# Editing a nanobody against antitoxin HicB

Target, bacterial antitoxin HicB: MDYQYPAQLTKLDNGSVMAEFRDVPEALTHGADEENALTWARDALLVALSGYMDDRRPIPPPTKPKRGEPVVEVPPLQAMKLAIYQAMLEQQVTQATLGEQMGIDGRQVRRILDLDHNTRIDHLLRALDVLGKRISVAISNAA

Starting nanobody, numbered sequentially rather than by an antibody scheme: EVQLVESGGGLVQAGGSLRLSCVASGIEIGRSHLAWYRQPPGNERDWVATILAGLGNYADSVKGRFTVSRDNAKNTLYLQMNSLEPEDTATYYCWDQQRRIWGQGTLVTVSS

Computed backbone of the complex, before any changes:
């Protein structure tokens, strides 16, 4: 699953811009202009998705962007954490069970599922492997 | 149930200062995306400021004069308004962006 969410921008009467995500309604922010709003929208998206994890809700899948909609990407390590969480939810794997299967304690499992914690990529890959998930990496030209 | 209650509005002379408060219940302000909006008389609500991850973002018209902050222990959002101008006259609302919940508003009147 690609964690790339189209944003909807609305210009306000005072020239400010509101940024929302139809797929993640809890993620809403503002900026003084379009660029400022999109910068803040990435953080708003991450905080909203962290709330889904706290509430044990499914991560909303992104819809395809409509014409003119900018796309806001979840950074790769946070995307891996969301995928780990989603796999645990789908397979009914608890944090305790994941810790047992990985041979790590509950504090380390909580860190894996914390979007604000810098978790080593090898730990994330091990968690995905335990959950029967594989990751592939594709590099493309920026333009 | 989530409730947001604004206070601290009143009459103030131009150039003066006020601090607005928004006391939240049913949510933790430290884990919430909150914003201040204002509605001038006879106009629609305009965005004023947002606090996200402890950082404030501001509309151009208030930047440098207004500061948004929070006190997690008191579960309270603040808006410090300095160098007030008559065009700042409005009802000010606290808004929970995630839950789309508004407070009742607090009136600020800035006289010349």
């Amino acid at each position: 699953m690609d964690y790339q969410y189209p944003a909807q921008l609305t210009k306000l009467d005072n020239g400010s811009v509101m940024a929302e995500f139809r797929d993640v309604p809890e993620a809403l922010t503002h900026g003084a202009d379009e660029e400022n709003a999109l910068t803040w929208a990435r953080d708003a998206l991450l905080v909203a998705l962290s709330g889904y994890m706290d509430d044990r809700r499914p991560i909303p899948p992104p819809t395809k962007p409509k014409r003119g909609e900018p796309v806001v990407e979840v950074p790769p390590l946070q995307a891996m954490k969301l995928a780990i969480y989603q796999a645990m939810l789908e397979q009914q794997v608890t944090q305790a069970t994941l810790g047992e299967q990985m041979g790590i304690d509950g504090r380390q499992v909580r860190r894996i599922l914390d979007l604000d914690h810098n978790t080593r990529i090898d730990h994330l890959l091990r968690a995905l492997d335990v959950l029967g998930k594989r990751i592939s990496v594709a590099i493309s030209n920026a333009a | 149930e989530v409730q947001l209650v604004e206070s601290g509005g009143g009459l103030v002379q131009a150039g003066g200062s006020l601090r607005l408060s928004c006391v939240a219940s049913g949510i933790e302000i430290g884990r919430s995306h909150l914003a201040w909006y204002r509605q001038p008389p006879g106009n629609e609500r305009d965005w004023v400021a947002t606090i996200l991850a402890g950082l404030g973002n501001y509309a151009d018209s208030v930047k440098g004069r207004f500061t948004v902050s929070r006190d997690n222990a008191k579960n309270t959002l603040y808006l410090q308004m300095n160098s007030l101008e008559p065009e700042d006259t409005a009802t000010y609302y606290c808004w929970d962006q995630q839950r789309r919940i508004w407070g009742q508003g607090t009136l600020v009147t800035v006289s010349s």

All structures and outcomes here are computed, not measured.

## 1. p.Gly56Thr

Q: The binder's CDR2 Gly56 grazes target Trp40. Assume p.Gly56Thr is introduced. Is binding predicted to drop?

A: Yes, sharply. The mutant has no reliable pose. The loop may need glycine's backbone freedom, which branched threonine restricts.

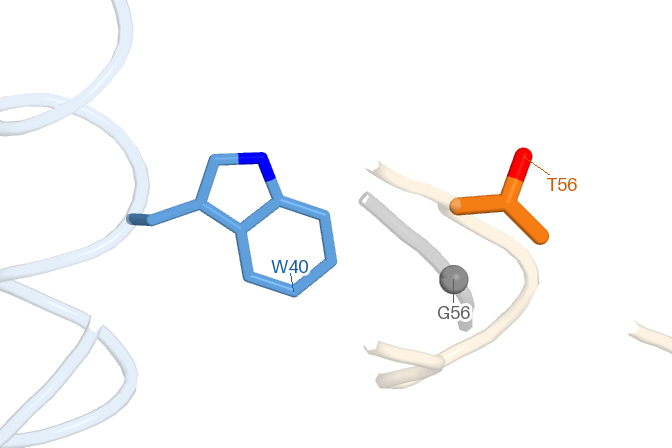
p.Gly56Thr beside target Trp40, with the old side chain gray, the new one orange and target residues blue. The close-ups each come from a single predicted structure, whose polar contacts are dashed; the text follows the consensus of the predictions, so the two can differ.

## 2. p.Leu55Met

Q: The binder's CDR2 Leu55 rests against target Trp40. Is p.Leu55Met favourable or unfavourable for predicted binding?

A: Neither; it looks neutral. Met55 only brushes Trp40, and binder Arg31 loses its salt bridge to target Asp54, so neither contact seems decisive here.

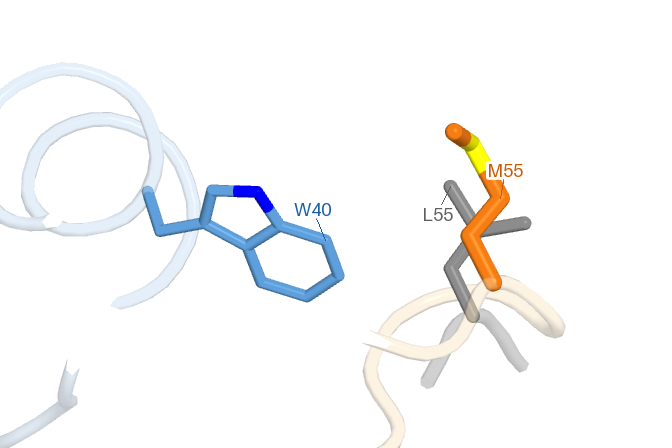
p.Leu55Met beside target Trp40.

## 3. p.Thr50Tyr

Q: The binder's CDR2 Thr50 lightly touches target Thr29, His30 and Trp40. Is predicted binding diminished with p.Thr50Tyr?

A: Yes, greatly. No dependable pose emerges, perhaps because an aromatic ring cannot fit among those three residues.

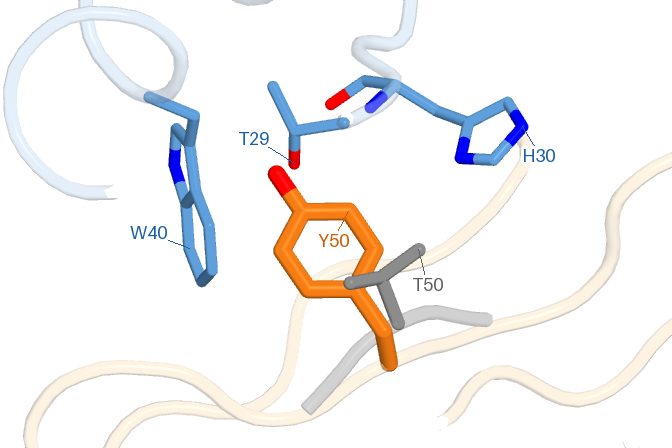
p.Thr50Tyr laid onto the earlier pose, with target Thr29, His30 and Trp40.

## 4. p.Leu55Tyr

Q: Binder Leu55 still lies against target Trp40. Is p.Leu55Tyr predicted to outperform the incumbent?

A: No; performance is on par. Tyrosine, like methionine, only skims Trp40, suggesting a tolerant position.

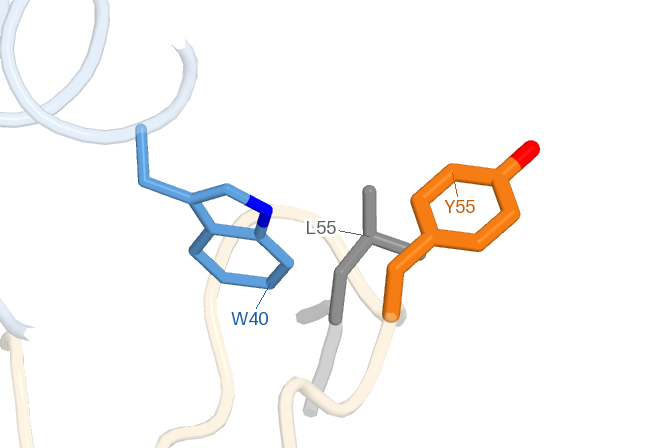
p.Leu55Tyr beside target Trp40.

## 5. p.Tyr58Phe

Q: The binder's CDR2 Tyr58 just reaches target Ala32. Is p.Tyr58Phe expected to reinforce the interaction?

A: No, it is likely left as is. Phenylalanine keeps the faint contact, so the hydroxyl appears dispensable.

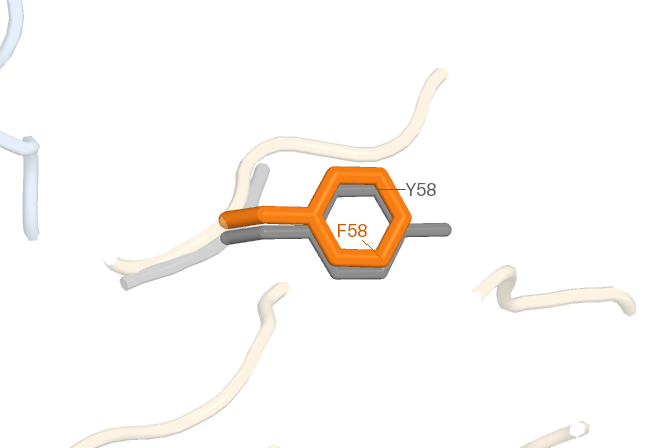
p.Tyr58Phe, with no target residue close enough to draw.

## 6. p.Asn57Leu

Q: The binder's CDR2 Asn57 hydrogen-bonds to target Asn36 and the His30 backbone, and leans on Trp40. Is p.Asn57Leu predicted to harm binding?

A: Yes, severely. The mutant finds no convincing pose. Leucine is similar in size but cannot make those hydrogen bonds, which probably anchor the loop.

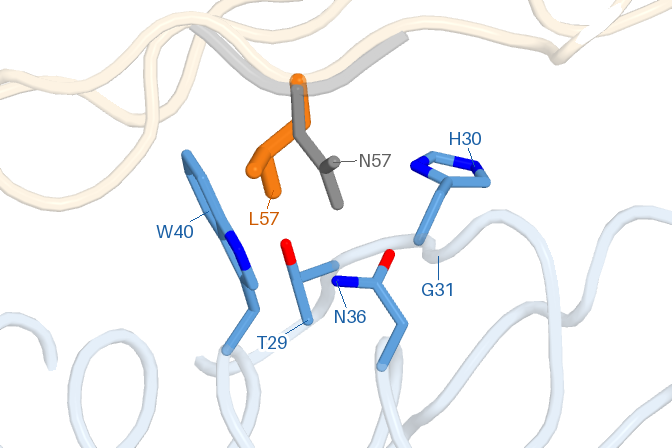
p.Asn57Leu laid onto the earlier pose, with target Thr29, His30, Gly31, Asn36 and Trp40.

## 7. p.Gln97Leu

Q: The binder's CDR3 Gln97 contacts target Leu28 and hydrogen-bonds to its backbone and to His30. Assume p.Gln97Leu is introduced. Is binding predicted to drop?

A: No, it is predicted to rise, and this mutant becomes the incumbent. Leu97 packs against Leu28 and His30. Nonpolar contact apparently outweighs the lost hydrogen bonds.

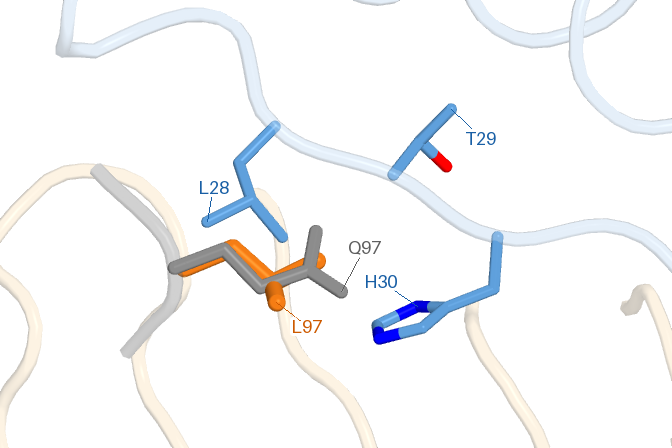
p.Gln97Leu with target Leu28, Thr29 and His30.

## 8. p.Tyr58Arg + p.Arg100Ser

Q: Binder Tyr58 grazes target Ala32, while CDR3 Arg100 forms a salt bridge with target Glu20 and hydrogen-bonds to the Pro25 backbone. Is p.Tyr58Arg + p.Arg100Ser favourable or unfavourable for predicted binding?

A: Strongly unfavourable, with no trustworthy pose. Losing the ring, losing the salt bridge or adding charge at 58 could each contribute; the pair cannot separate them.

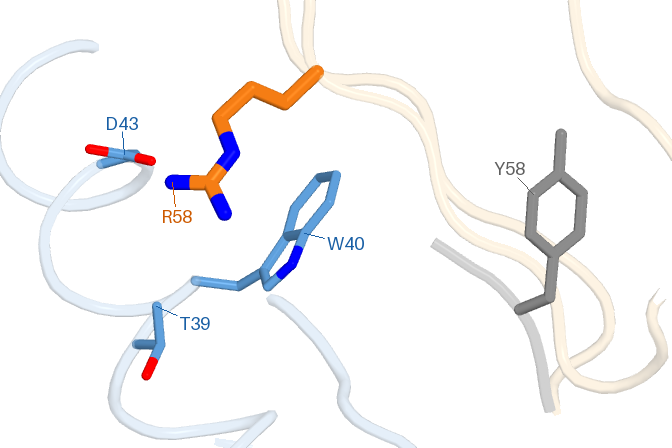
p.Tyr58Arg laid onto the earlier pose, with target Thr39, Trp40 and Asp43.

## 9. p.Arg100Gln

Q: Binder Arg100 still engages target Glu20 and Pro25. Is predicted binding diminished with p.Arg100Gln alone?

A: Yes, diminished. Glutamine keeps the Pro25 backbone bond but not the salt bridge, and binder Trp47 loses a hydrogen bond to target His30. The charge seems useful in this pose.

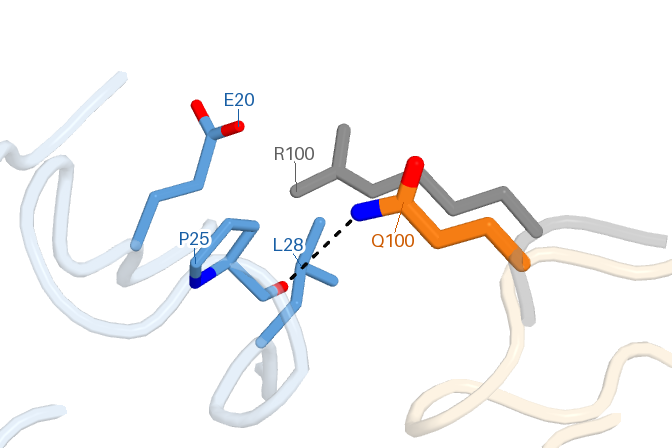
p.Arg100Gln with target Glu20, Pro25 and Leu28.

## 10. p.His33Met + p.Arg100Gln

Q: In the incumbent, CDR1 His33 hydrogen-bonds to target Thr29 and the Leu28 backbone, and Arg100 holds target Glu20 and Pro25. Is p.His33Met + p.Arg100Gln predicted to outperform it?

A: Yes, and both edits are carried forward. The pose shifts: Met33 packs against Trp40, Asp43, Ala44 and Val47 on a target helix, and Gln100 hydrogen-bonds to the target's Glu26 backbone. Binder Thr50 and Leu55 settle against Trp40, and binder Arg31 swaps target Asp54 for Asp114. Since p.Arg100Gln alone fares worse, methionine's flexible, nonpolar chain probably drives the gain.

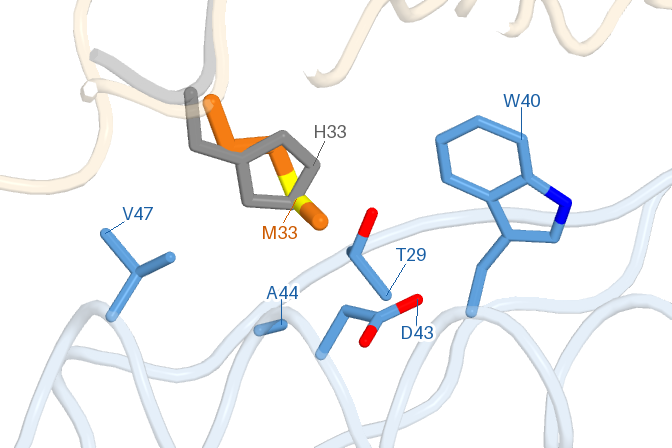
p.His33Met, with the old binder laid onto the new pose, beside target Thr29, Trp40, Asp43, Ala44 and Val47.

## 11. p.Met33Ser

Q: Binder Met33 now covers target Trp40, Asp43, Ala44 and Val47. Is p.Met33Ser expected to reinforce the interaction?

A: No, it is likely undermined badly. The pose moves, Ser33 merely brushes target Leu28, and binder Thr50 and Leu97 lose contact with target Trp40 and Ala44, respectively. Serine seems too short and polar to hold the helix.

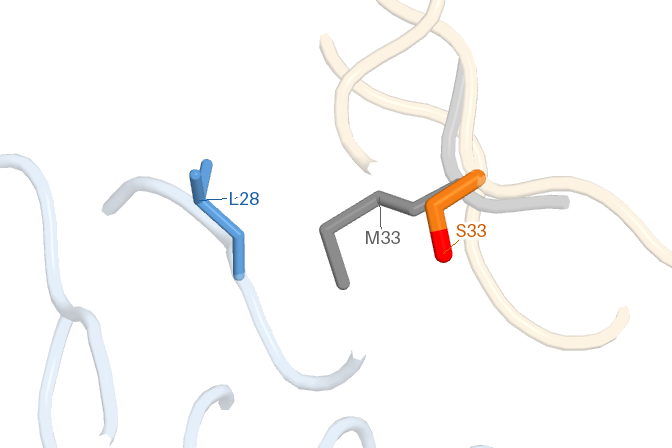
p.Met33Ser, with the old binder laid onto the new pose, near target Leu28.

## 12. p.Gly56Trp + p.Gln100Asn

Q: Binder Gly56 skims target Trp40, and Gln100 rests on target Glu26, bonding to its backbone. Is p.Gly56Trp + p.Gln100Asn predicted to harm binding?

A: Yes, greatly. Trp56 hardly touches Trp40, and Asn100 has no stable contact. The pose shifts, taking binder Met33 off target Trp40 and Asp43 and bringing binder Glu44 and Asp46 near the like-charged target Asp13. Replacing glycine, shortening residue 100 or both may be responsible.

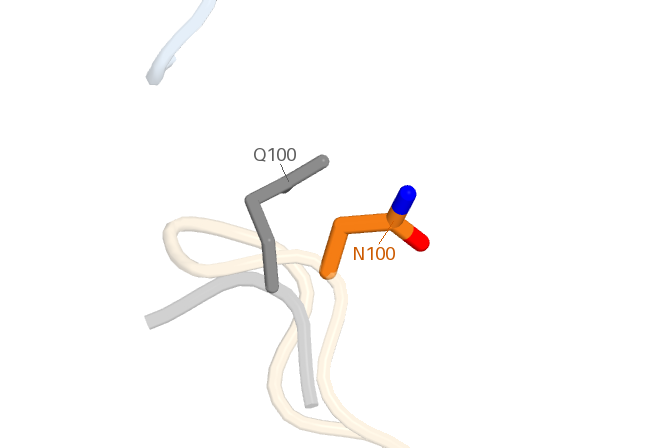
p.Gln100Asn, with the old binder laid onto the new pose and no target residue close enough to draw.

## 13. p.Leu55Glu + p.Leu97Asp

Q: Binder Leu55 contacts target Trp40, and Leu97 now sits on target Ala44, Val47 and Ala48. Assume p.Leu55Glu + p.Leu97Asp is introduced. Is binding predicted to drop?

A: Yes, it is predicted to drop. Glu55 still packs against Trp40, but Asp97 only grazes target Glu26, Ala27, Leu28 and Ala44. A charge plausibly suits this nonpolar patch poorly, though neither edit is isolated.

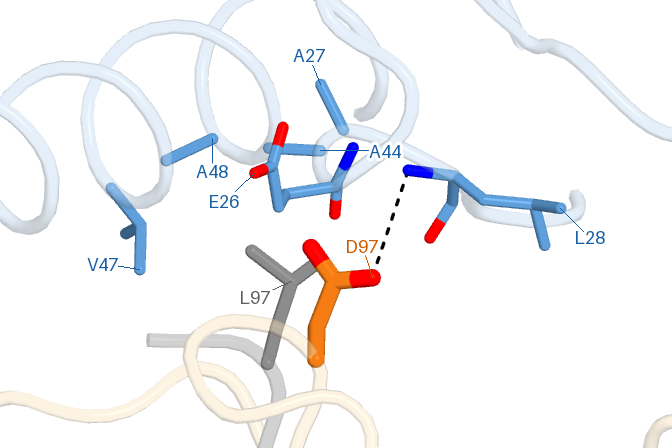
p.Leu97Asp with target Glu26, Ala27, Leu28, Ala44, Val47 and Ala48.

## 14. p.Gln98Met

Q: The binder's CDR3 Gln98 touches target Val47 and hydrogen-bonds to Asp54. Is p.Gln98Met favourable or unfavourable for predicted binding?

A: Favourable; this mutant becomes the incumbent. Met98 lies against target Val47 and Gly51. Binder Arg31 leaves target Asp114, and both it and binder Arg99 form salt bridges with Asp54. Methionine may extend the nonpolar cover while freeing Asp54 for the arginines.

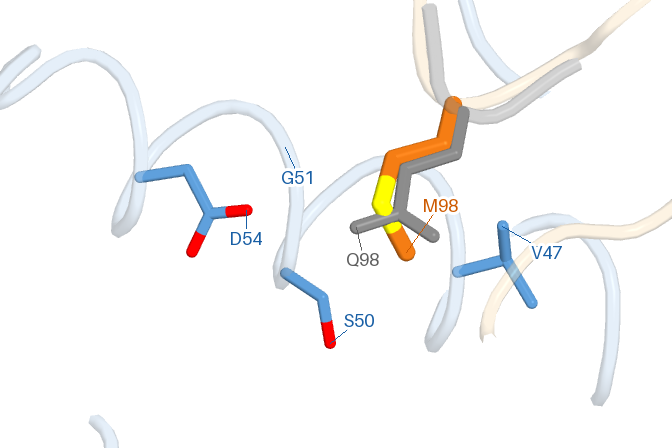
p.Gln98Met with target Val47, Ser50, Gly51 and Asp54.

## 15. p.Leu52Pro + p.Asn57Ser

Q: In the binder's CDR2, Leu52 contacts target Asp43, while Asn57 hydrogen-bonds to target Asn36 and leans on Trp40. Is predicted binding diminished with p.Leu52Pro + p.Asn57Ser?

A: Yes, drastically, and no reliable pose remains. Proline could distort the loop and serine may fall short of Asn36, but their effects cannot be told apart.

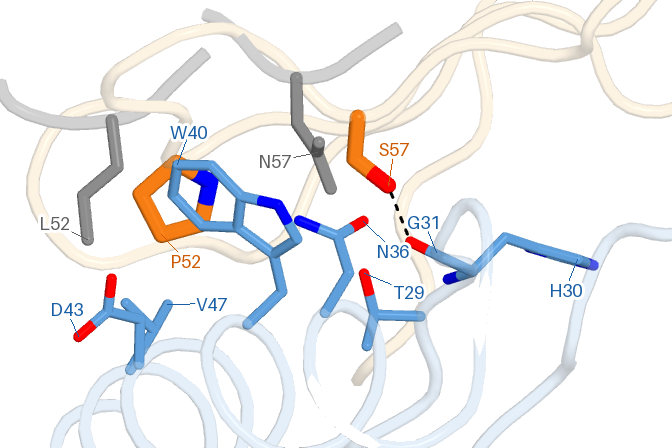
p.Leu52Pro + p.Asn57Ser with target Thr29, His30, Gly31, Asn36, Trp40, Asp43 and Val47.

## 16. p.Leu97Ser

Q: Binder Leu97 covers target Ala44, Val47 and Ala48. Is p.Leu97Ser predicted to outperform the incumbent?

A: No, it underperforms. Ser97 hydrogen-bonds to the target's Glu26 backbone, while binder Gln100 loses that bond and binder Arg99 loses its salt bridge to target Asp54. Contacts gained elsewhere apparently cannot replace these and leucine's packing.

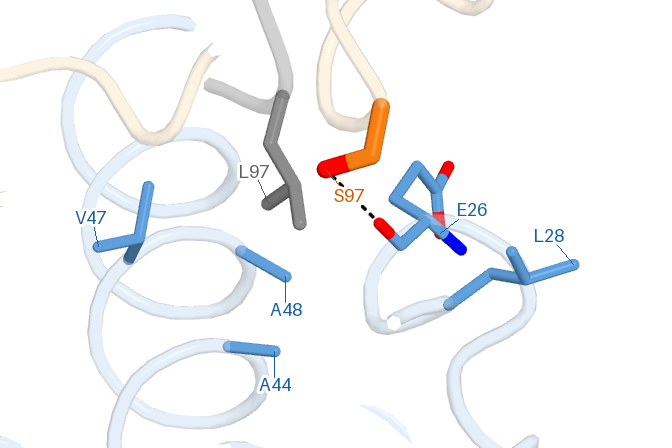
p.Leu97Ser with target Glu26, Leu28, Ala44, Val47 and Ala48.

## What HicB wants from a binder

The best design is mutant 14, carrying p.His33Met + p.Gln97Leu + p.Gln98Met + p.Arg100Gln. It is predicted to bind far better than the starting nanobody, with a confidently modelled interface.

Final sequence: EVQLVESGGGLVQAGGSLRLSCVASGIEIGRSMLAWYRQPPGNERDWVATILAGLGNYADSVKGRFTVSRDNAKNTLYLQMNSLEPEDTATYYCWDLMRQIWGQGTLVTVSS

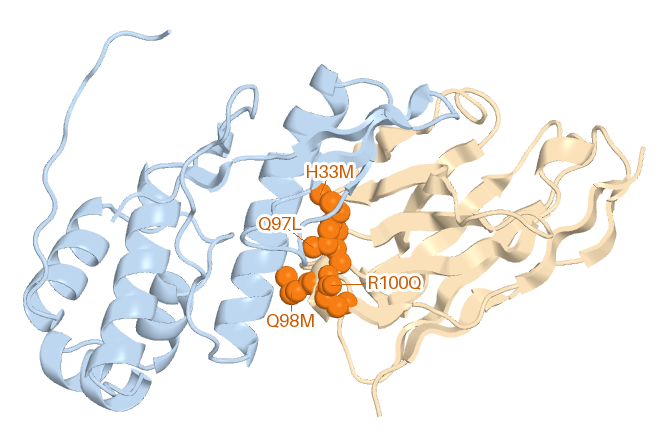
The final complex, with the target pale blue, the binder pale orange and side chains that differ from the start as orange spheres.

The predictions favour sizeable nonpolar side chains at binder positions 33, 97 and 98, covering the target's helical face from Trp40 to Gly51. Polar contacts surround this core: binder Asn57 bonds to target Asn36, Gln100 to the Glu26 backbone, and Arg31 and Arg99 to Asp54. Glutamine at 100 is part of a gain only alongside Met33. The framework's Tyr37 and Trp47 rest on target His30, while binder Thr50 and Leu52 meet target Trp40 and Asp43, respectively.

Binder position 55 tolerates methionine or tyrosine, and 58 accepts phenylalanine, at least in the starting design. The predictions argue against small polar residues at 33 or 97, a bulky ring at 50, and replacing Gly56 or Asn57.